The target is an OmpH family outer membrane protein from Bacteroidota.

Target sequence: MKYYNEKIILSLIIIASSAVAFSQTNTEDVDMIQAAFGKEKKALMSEYVKLDADKKDAFWNLYDQYETERKELGKKRIALINKYAENYTSMDDAKTTELIKEMSKISSDYEKLMSSYFAKLSKAAGAKPAAQFYQMEAYLLSVIRVEIMNNIPFIGELDY

Starting minibinder sequence: MTKEEKKERYYARLRQYIELAYAIVDASPEQQEAVAAQLNFIAAIVLFLVLAAFQVKKDEIDREHPGRPLTPEDLDRIWEYFKEVFPPPQ

The predicted pose of the binder on its target:
Amino acid sequence: MKYYNEKIILSLIIIASSAVAFSQTNTEDVDMIQAAFGKEKKALMSEYVKLDADKKDAFWNLYDQYETERKELGKKRIALINKYAENYTSMDDAKTTELIKEMSKISSDYEKLMSSYFAKLSKAAGAKPAAQFYQMEAYLLSVIRVEIMNNIPFIGELDY
Amino acid sequence: MTKEEKKERYYARLRQYIELAYAIVDASPEQQEAVAAQLNFIAAIVLFLVLAAFQVKKDEIDREHPGRPLTPEDLDRIWEYFKEVFPPPQ
């Protein structure tokens, strides 16, 4: 049997089962997104940040600690975005106010976390590598946020 | 759930996505979008991340062995790569 025919048969089986297996958001799915994002981000960060050889272990140990805390905030942000995507056609004033309050809290917590780790990384490896971390991190998080928002309407966009 | 049980659930879910990606990697963009349209928003994101990772490794293997269909050994290489791209949470 040709490889091509086996792929078609497998495609039909997977399509038939997709609505059952993939209709719900699983905790594992959010973890997979954050794992893939975190891996690509660390690779880019590794190429961008310039470190003395004797400072690499301390820097990357702190970076991995930062990533663990950031992923907890990332789970909250992904959950909030999903909640909004599910409810954007039924947003009343109370829901709209709650959404903005939650978005603002998450943004504030991100800023506090990044500032805290800039200070730690600066002590461990110097201000320039810590600034490279801070600037690259802020840039990459912004790129991802823009990409997500491009696929979701703004509040009121579908009115009228 | 124990840490090991959580890791097993994570890998089981990842295998579901890899099976779906394997089934559609050579499909047209329109067919891939039709499959993604059956998924919730988060699962659709995961599917496209998995498709991207699958294509990266498949292209590497295809460069090593032009014209050869993927073998079971090639699928094992792809699985090991996926464990690097999608490590389970600590």

Every structure and every verdict on binding here comes from computation, not experiment.

## Mutant 1

We begin with L70F, E84Y and P87R in the binder, which come out behind in the prediction. Y84 gains a hydrogen bond to the target's K39, but R87 trades packing against target A35 for a positive charge near that same lysine. Repulsion may outweigh the gain.

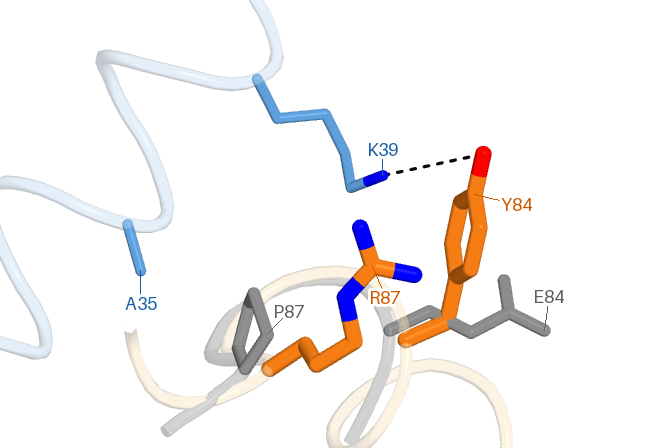
E84Y and P87R near target A35 and K39, with old side chains gray, new ones orange and target residues blue. Dashes in these pictures mark polar contacts in a single prediction; the text goes by what most predictions agree on, which may be fewer bonds.

## Mutant 2

A23N, A43V and V46Y are computed to be strongly unfavorable. No reliable complex emerges. In the parent sequence, A43 rests on target F22, and V46 sits against target D29, M32 and I33, so larger side chains may simply not fit.

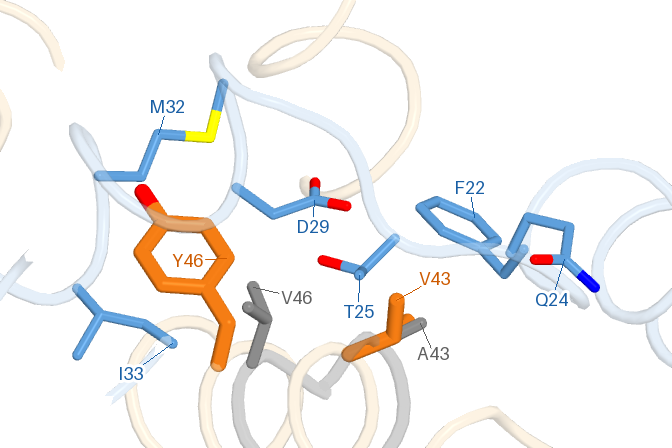
V46Y and A43V with target F22, D29, M32 and I33.

## Mutant 3

Next, Y22F, L39E and L49A are predicted to be deleterious. The binder shifts, position 39 leaves target F22, and position 49 leaves target I33. Binder R13 and Y17 also lose hold of target F22. Removing two leucines plausibly loosens this hydrophobic seam.

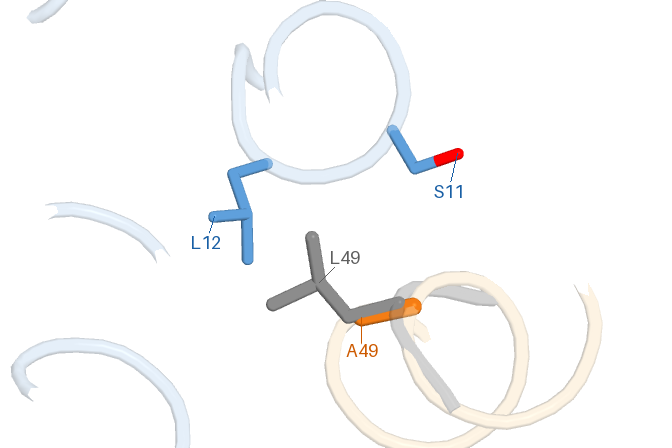
L49A near target S11 and L12, with the old binder overlaid on the new pose.

## Mutant 4

With K6R, V25E and F41L, the prediction is neutral, and we keep the parent sequence. Neither R6 nor E25 steadily engages the target. L41 settles against target I152, while gains and losses elsewhere may cancel.

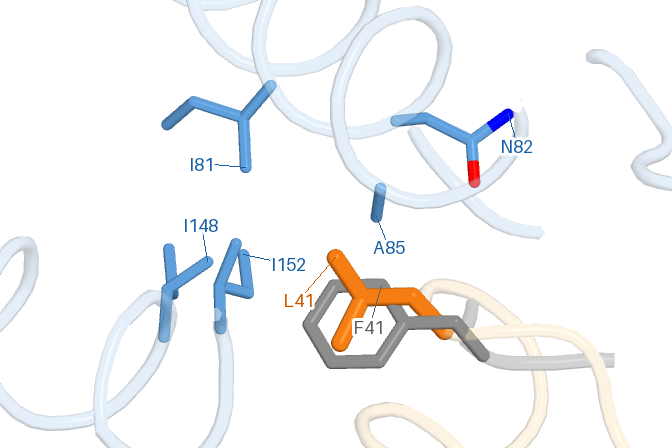
F41L beside target I81, N82 and I152.

## Mutant 5

Q16H, Y22V and V85T come out about level in the prediction and are not kept. T85 adds a hydrogen bond to target K39, perhaps offsetting reduced contact between H16 and target F22, and hydrogen bonds lost at binder positions 13, 22 and 40.

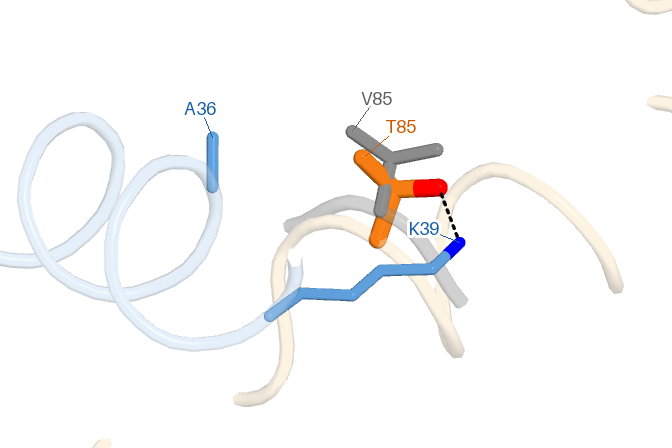
V85T beside target A36 and K39.

## Mutant 6

A21E, Y22F and N40Q fall far behind in the prediction, leaving no trustworthy pose. The original N40 hydrogen-bonds to target T25 and the backbone of target F22 and Q24. Glutamine's extra methylene could spoil that geometry, though the other substitutions may contribute.

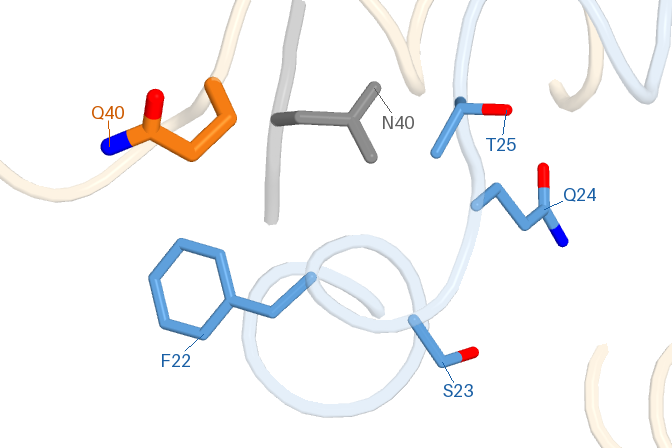
N40Q alongside target F22, S23, Q24 and T25.

## Mutant 7

Now A23P, L39M and I42V: together they are predicted to be beneficial. M39 preserves packing with target F22, while V42 exchanges the target's charged D29 for I78, a more natural partner for a hydrocarbon. Binder N40 trades several hydrogen bonds for new ones to target N82 and E86. We cannot separate the effects, and all three substitutions enter the parent sequence.

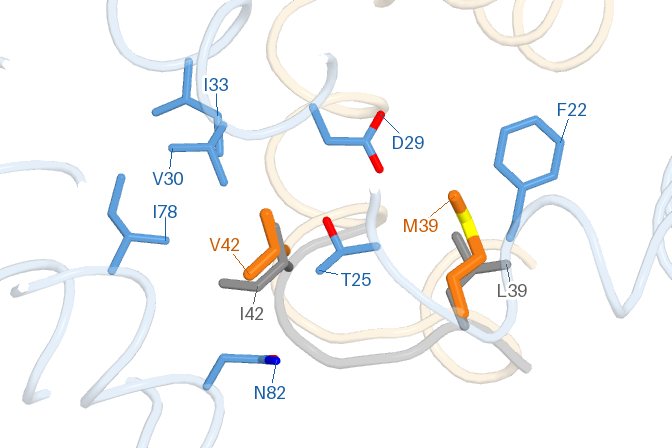
I42V and L39M with target F22, D29, I78 and N82.

## Mutant 8

R9N, L14D and D26Q are predicted to be severely deleterious. The binder cannot be placed with confidence. It gives up the arginine that pairs with target E28 and puts a carboxylate where leucine covered target M32, both likely costs.

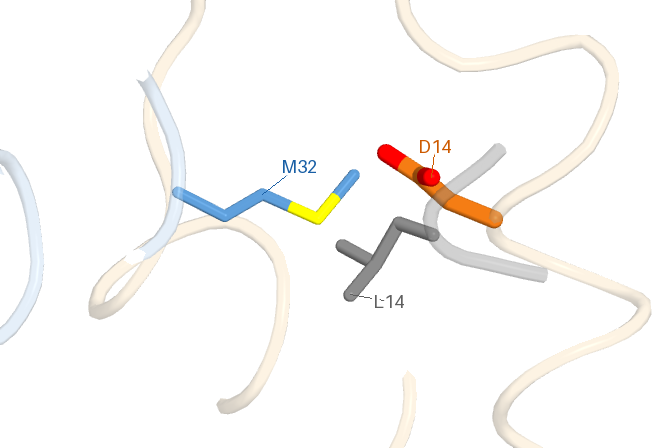
L14D near target M32, with the mutant overlaid on the earlier pose.

## Mutant 9

The combination of R13K, D26G and F41Y is computed to be unfavorable. K13 retains the salt bridge to target D29 but lacks arginine's hydrogen bond to the backbone of target A21. The more polar Y41 loses firm packing with target I81 and I152. Either loss could matter.

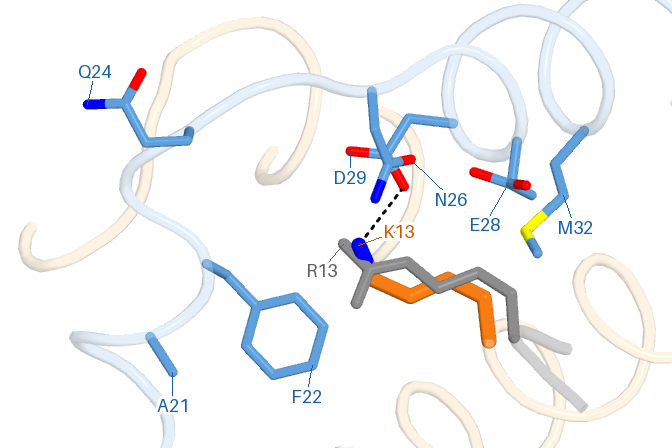
R13K among target A21, F22, E28 and D29.

## Mutant 10

L14F, F41Y and V46S come out far behind in the prediction, without a dependable complex. Serine removes hydrophobic surface facing target M32 and I33, while phenylalanine at binder position 14 may crowd that methionine. Together with mutant 2, this suggests that position 46 prefers a compact, nonpolar side chain.

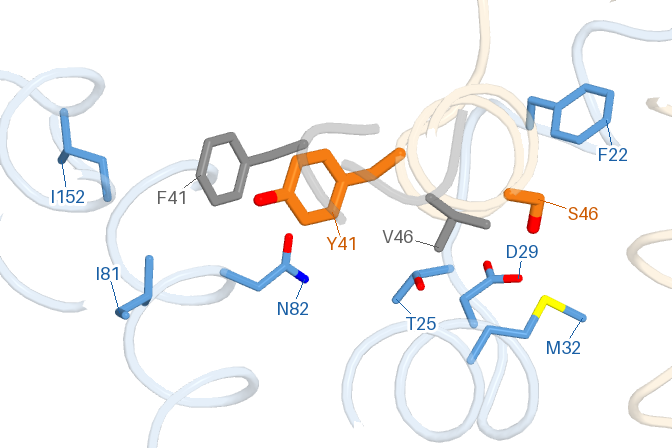
F41Y and V46S near target M32, I81 and I152, overlaid on the earlier pose.

## Mutant 11

P23Q, F41V and V42I are computed to be favorable. V41 meets target A85 in place of I81 and I152, and binder L49 gains contact with target F37. I42 keeps valine's partners, and Q23 only grazes the target. A better seating of the binder's third helix may explain the result. This mutant becomes the parent sequence.

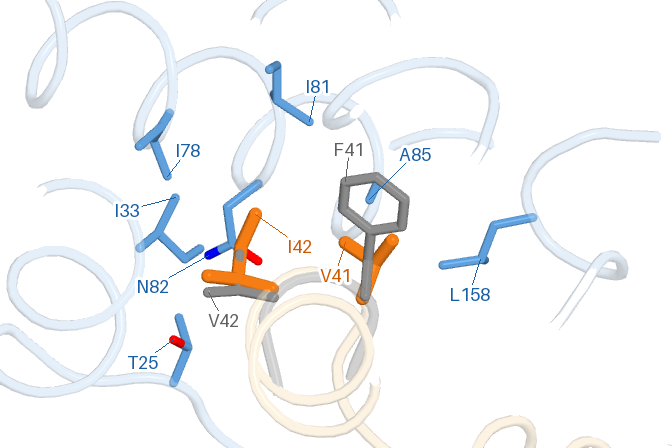
V42I and F41V with target T25, I78, N82 and A85.

## Mutant 12

Q23P, I42V and F48K come out ahead in the prediction. F48 has no stable target partner, whereas K48 reaches from the third helix to hydrogen-bond with target N151, which binder V41 now also touches. V42 keeps the same neighbors. The lysine is a plausible contributor, though never tested alone, and we carry all three forward.

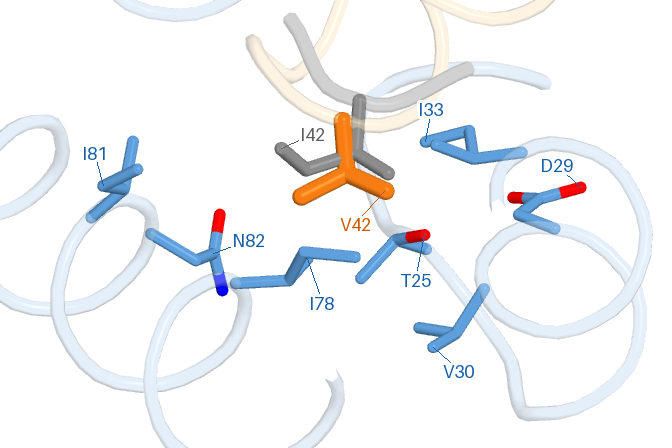
I42V beside target T25, I78 and N82.

## Mutant 13

For I18Q, V42I and K48F, the computed outcome is unfavorable. The hydrogen bond to target N151 disappears, while position 42 keeps its partners. That supports a role for K48, although I18Q, off the interface, could disturb the binder's own packing.

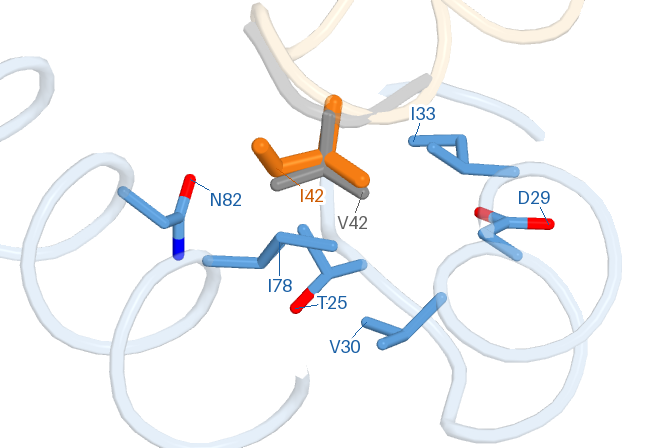
V42I beside target T25, I78 and N82.

## Mutant 14

L20P, V41G and I45V are predicted to be highly deleterious. The binder adopts a different pose. Position 20 loses target I15, S18 and F22, position 41 loses target A85 and N151, and V45 retains only target I33. Proline and glycine may also destabilize their helices.

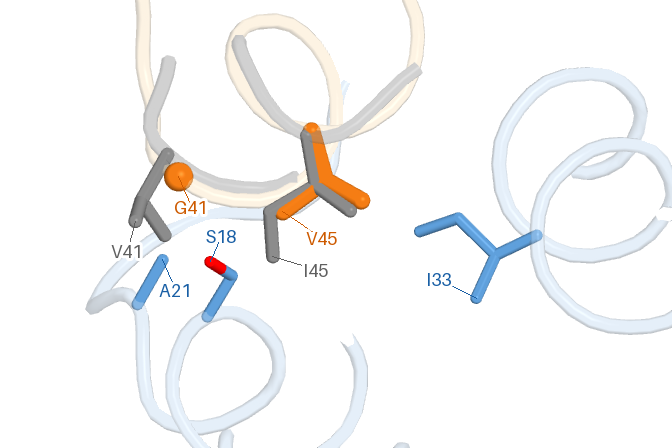
I45V and V41G with target S18, A21 and I33, the old binder overlaid on the new pose.

## Mutant 15

The prediction puts Y10F, L49F and P89Y far behind. Without its hydroxyl, residue 10 no longer contacts target E28. F49 moves from target I33 and F37 to A36 and I144, and Y89 loses target D31. These losses may add up, despite new contacts elsewhere.

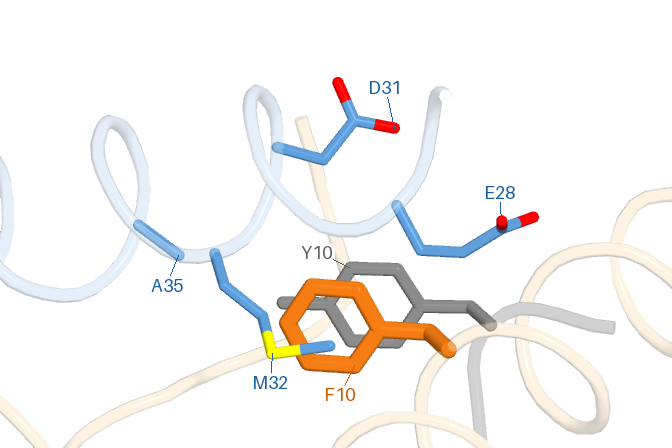
Y10F beside target E28, D31 and M32.

## Mutant 16

M39E, N40Q and E84D are computed to be very unfavorable. E39 still touches target F22, but brings charge to a nonpolar ring. Q40 loses the hydrogen bonds to target F22 and N82. D84 keeps the salt bridge to target K39 but loses a backbone hydrogen bond. The loop changes echo mutants 3 and 6, making them the likelier causes.

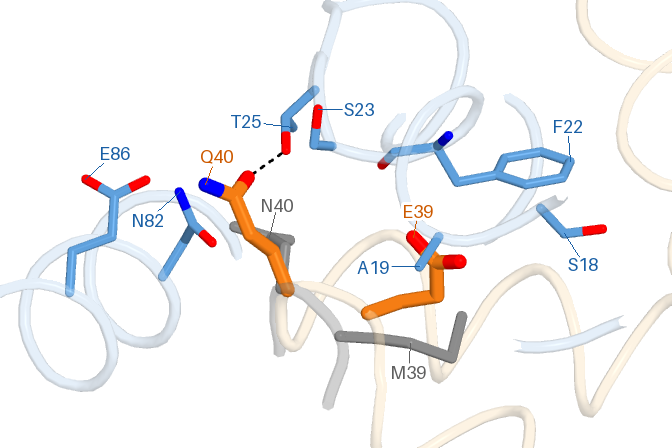
N40Q and M39E near target F22, S23, T25 and N82.

## What this target wants

The best design is mutant 12, which carries A23P, L39M, F41V, I42V and F48K. It comes out far ahead of the start in the prediction, with a confidently modelled interface.

Final sequence: MTKEEKKERYYARLRQYIELAYPIVDASPEQQEAVAAQMNVVAAIVLKLVLAAFQVKKDEIDREHPGRPLTPEDLDRIWEYFKEVFPPPQ

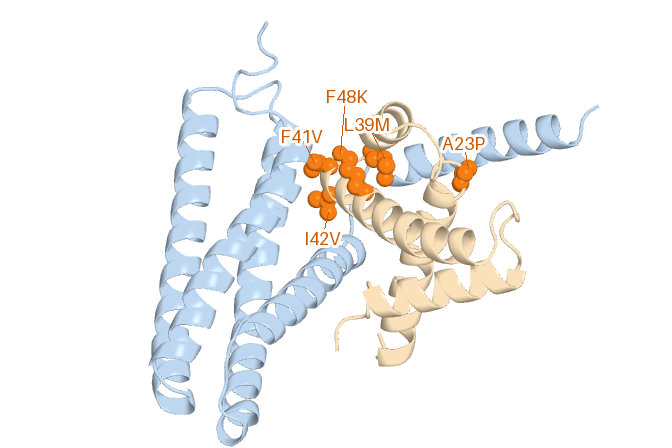
The final complex, with the target pale blue, the binder pale orange and side chains changed from the start as orange spheres.

The predictions favor hydrophobic cover over the target's F22, M32 and I33, supplied by binder L14, Y17, L20, M39, A43, I45, V46 and L49. Polar partners surround it: binder R9 and Y10 meet target E28, binder R13 and Y17 meet target D29, and binder E84 pairs with target K39.

They also favor asparagine at binder position 40, a compact aliphatic residue at 41, valine or isoleucine at 42, and a lysine at 48 that reaches target N151.

Because substitutions always come in groups, the cautions are inferences. The predictions argue against acidic residues at binder positions 14 and 39, positive charge at 87, extra bulk at 43, marked size changes at 46 and 49, and helix breakers at 20 and 41. Even conservative substitutions such as N40Q, R13K and Y10F deserve care where a polar group has a specific partner.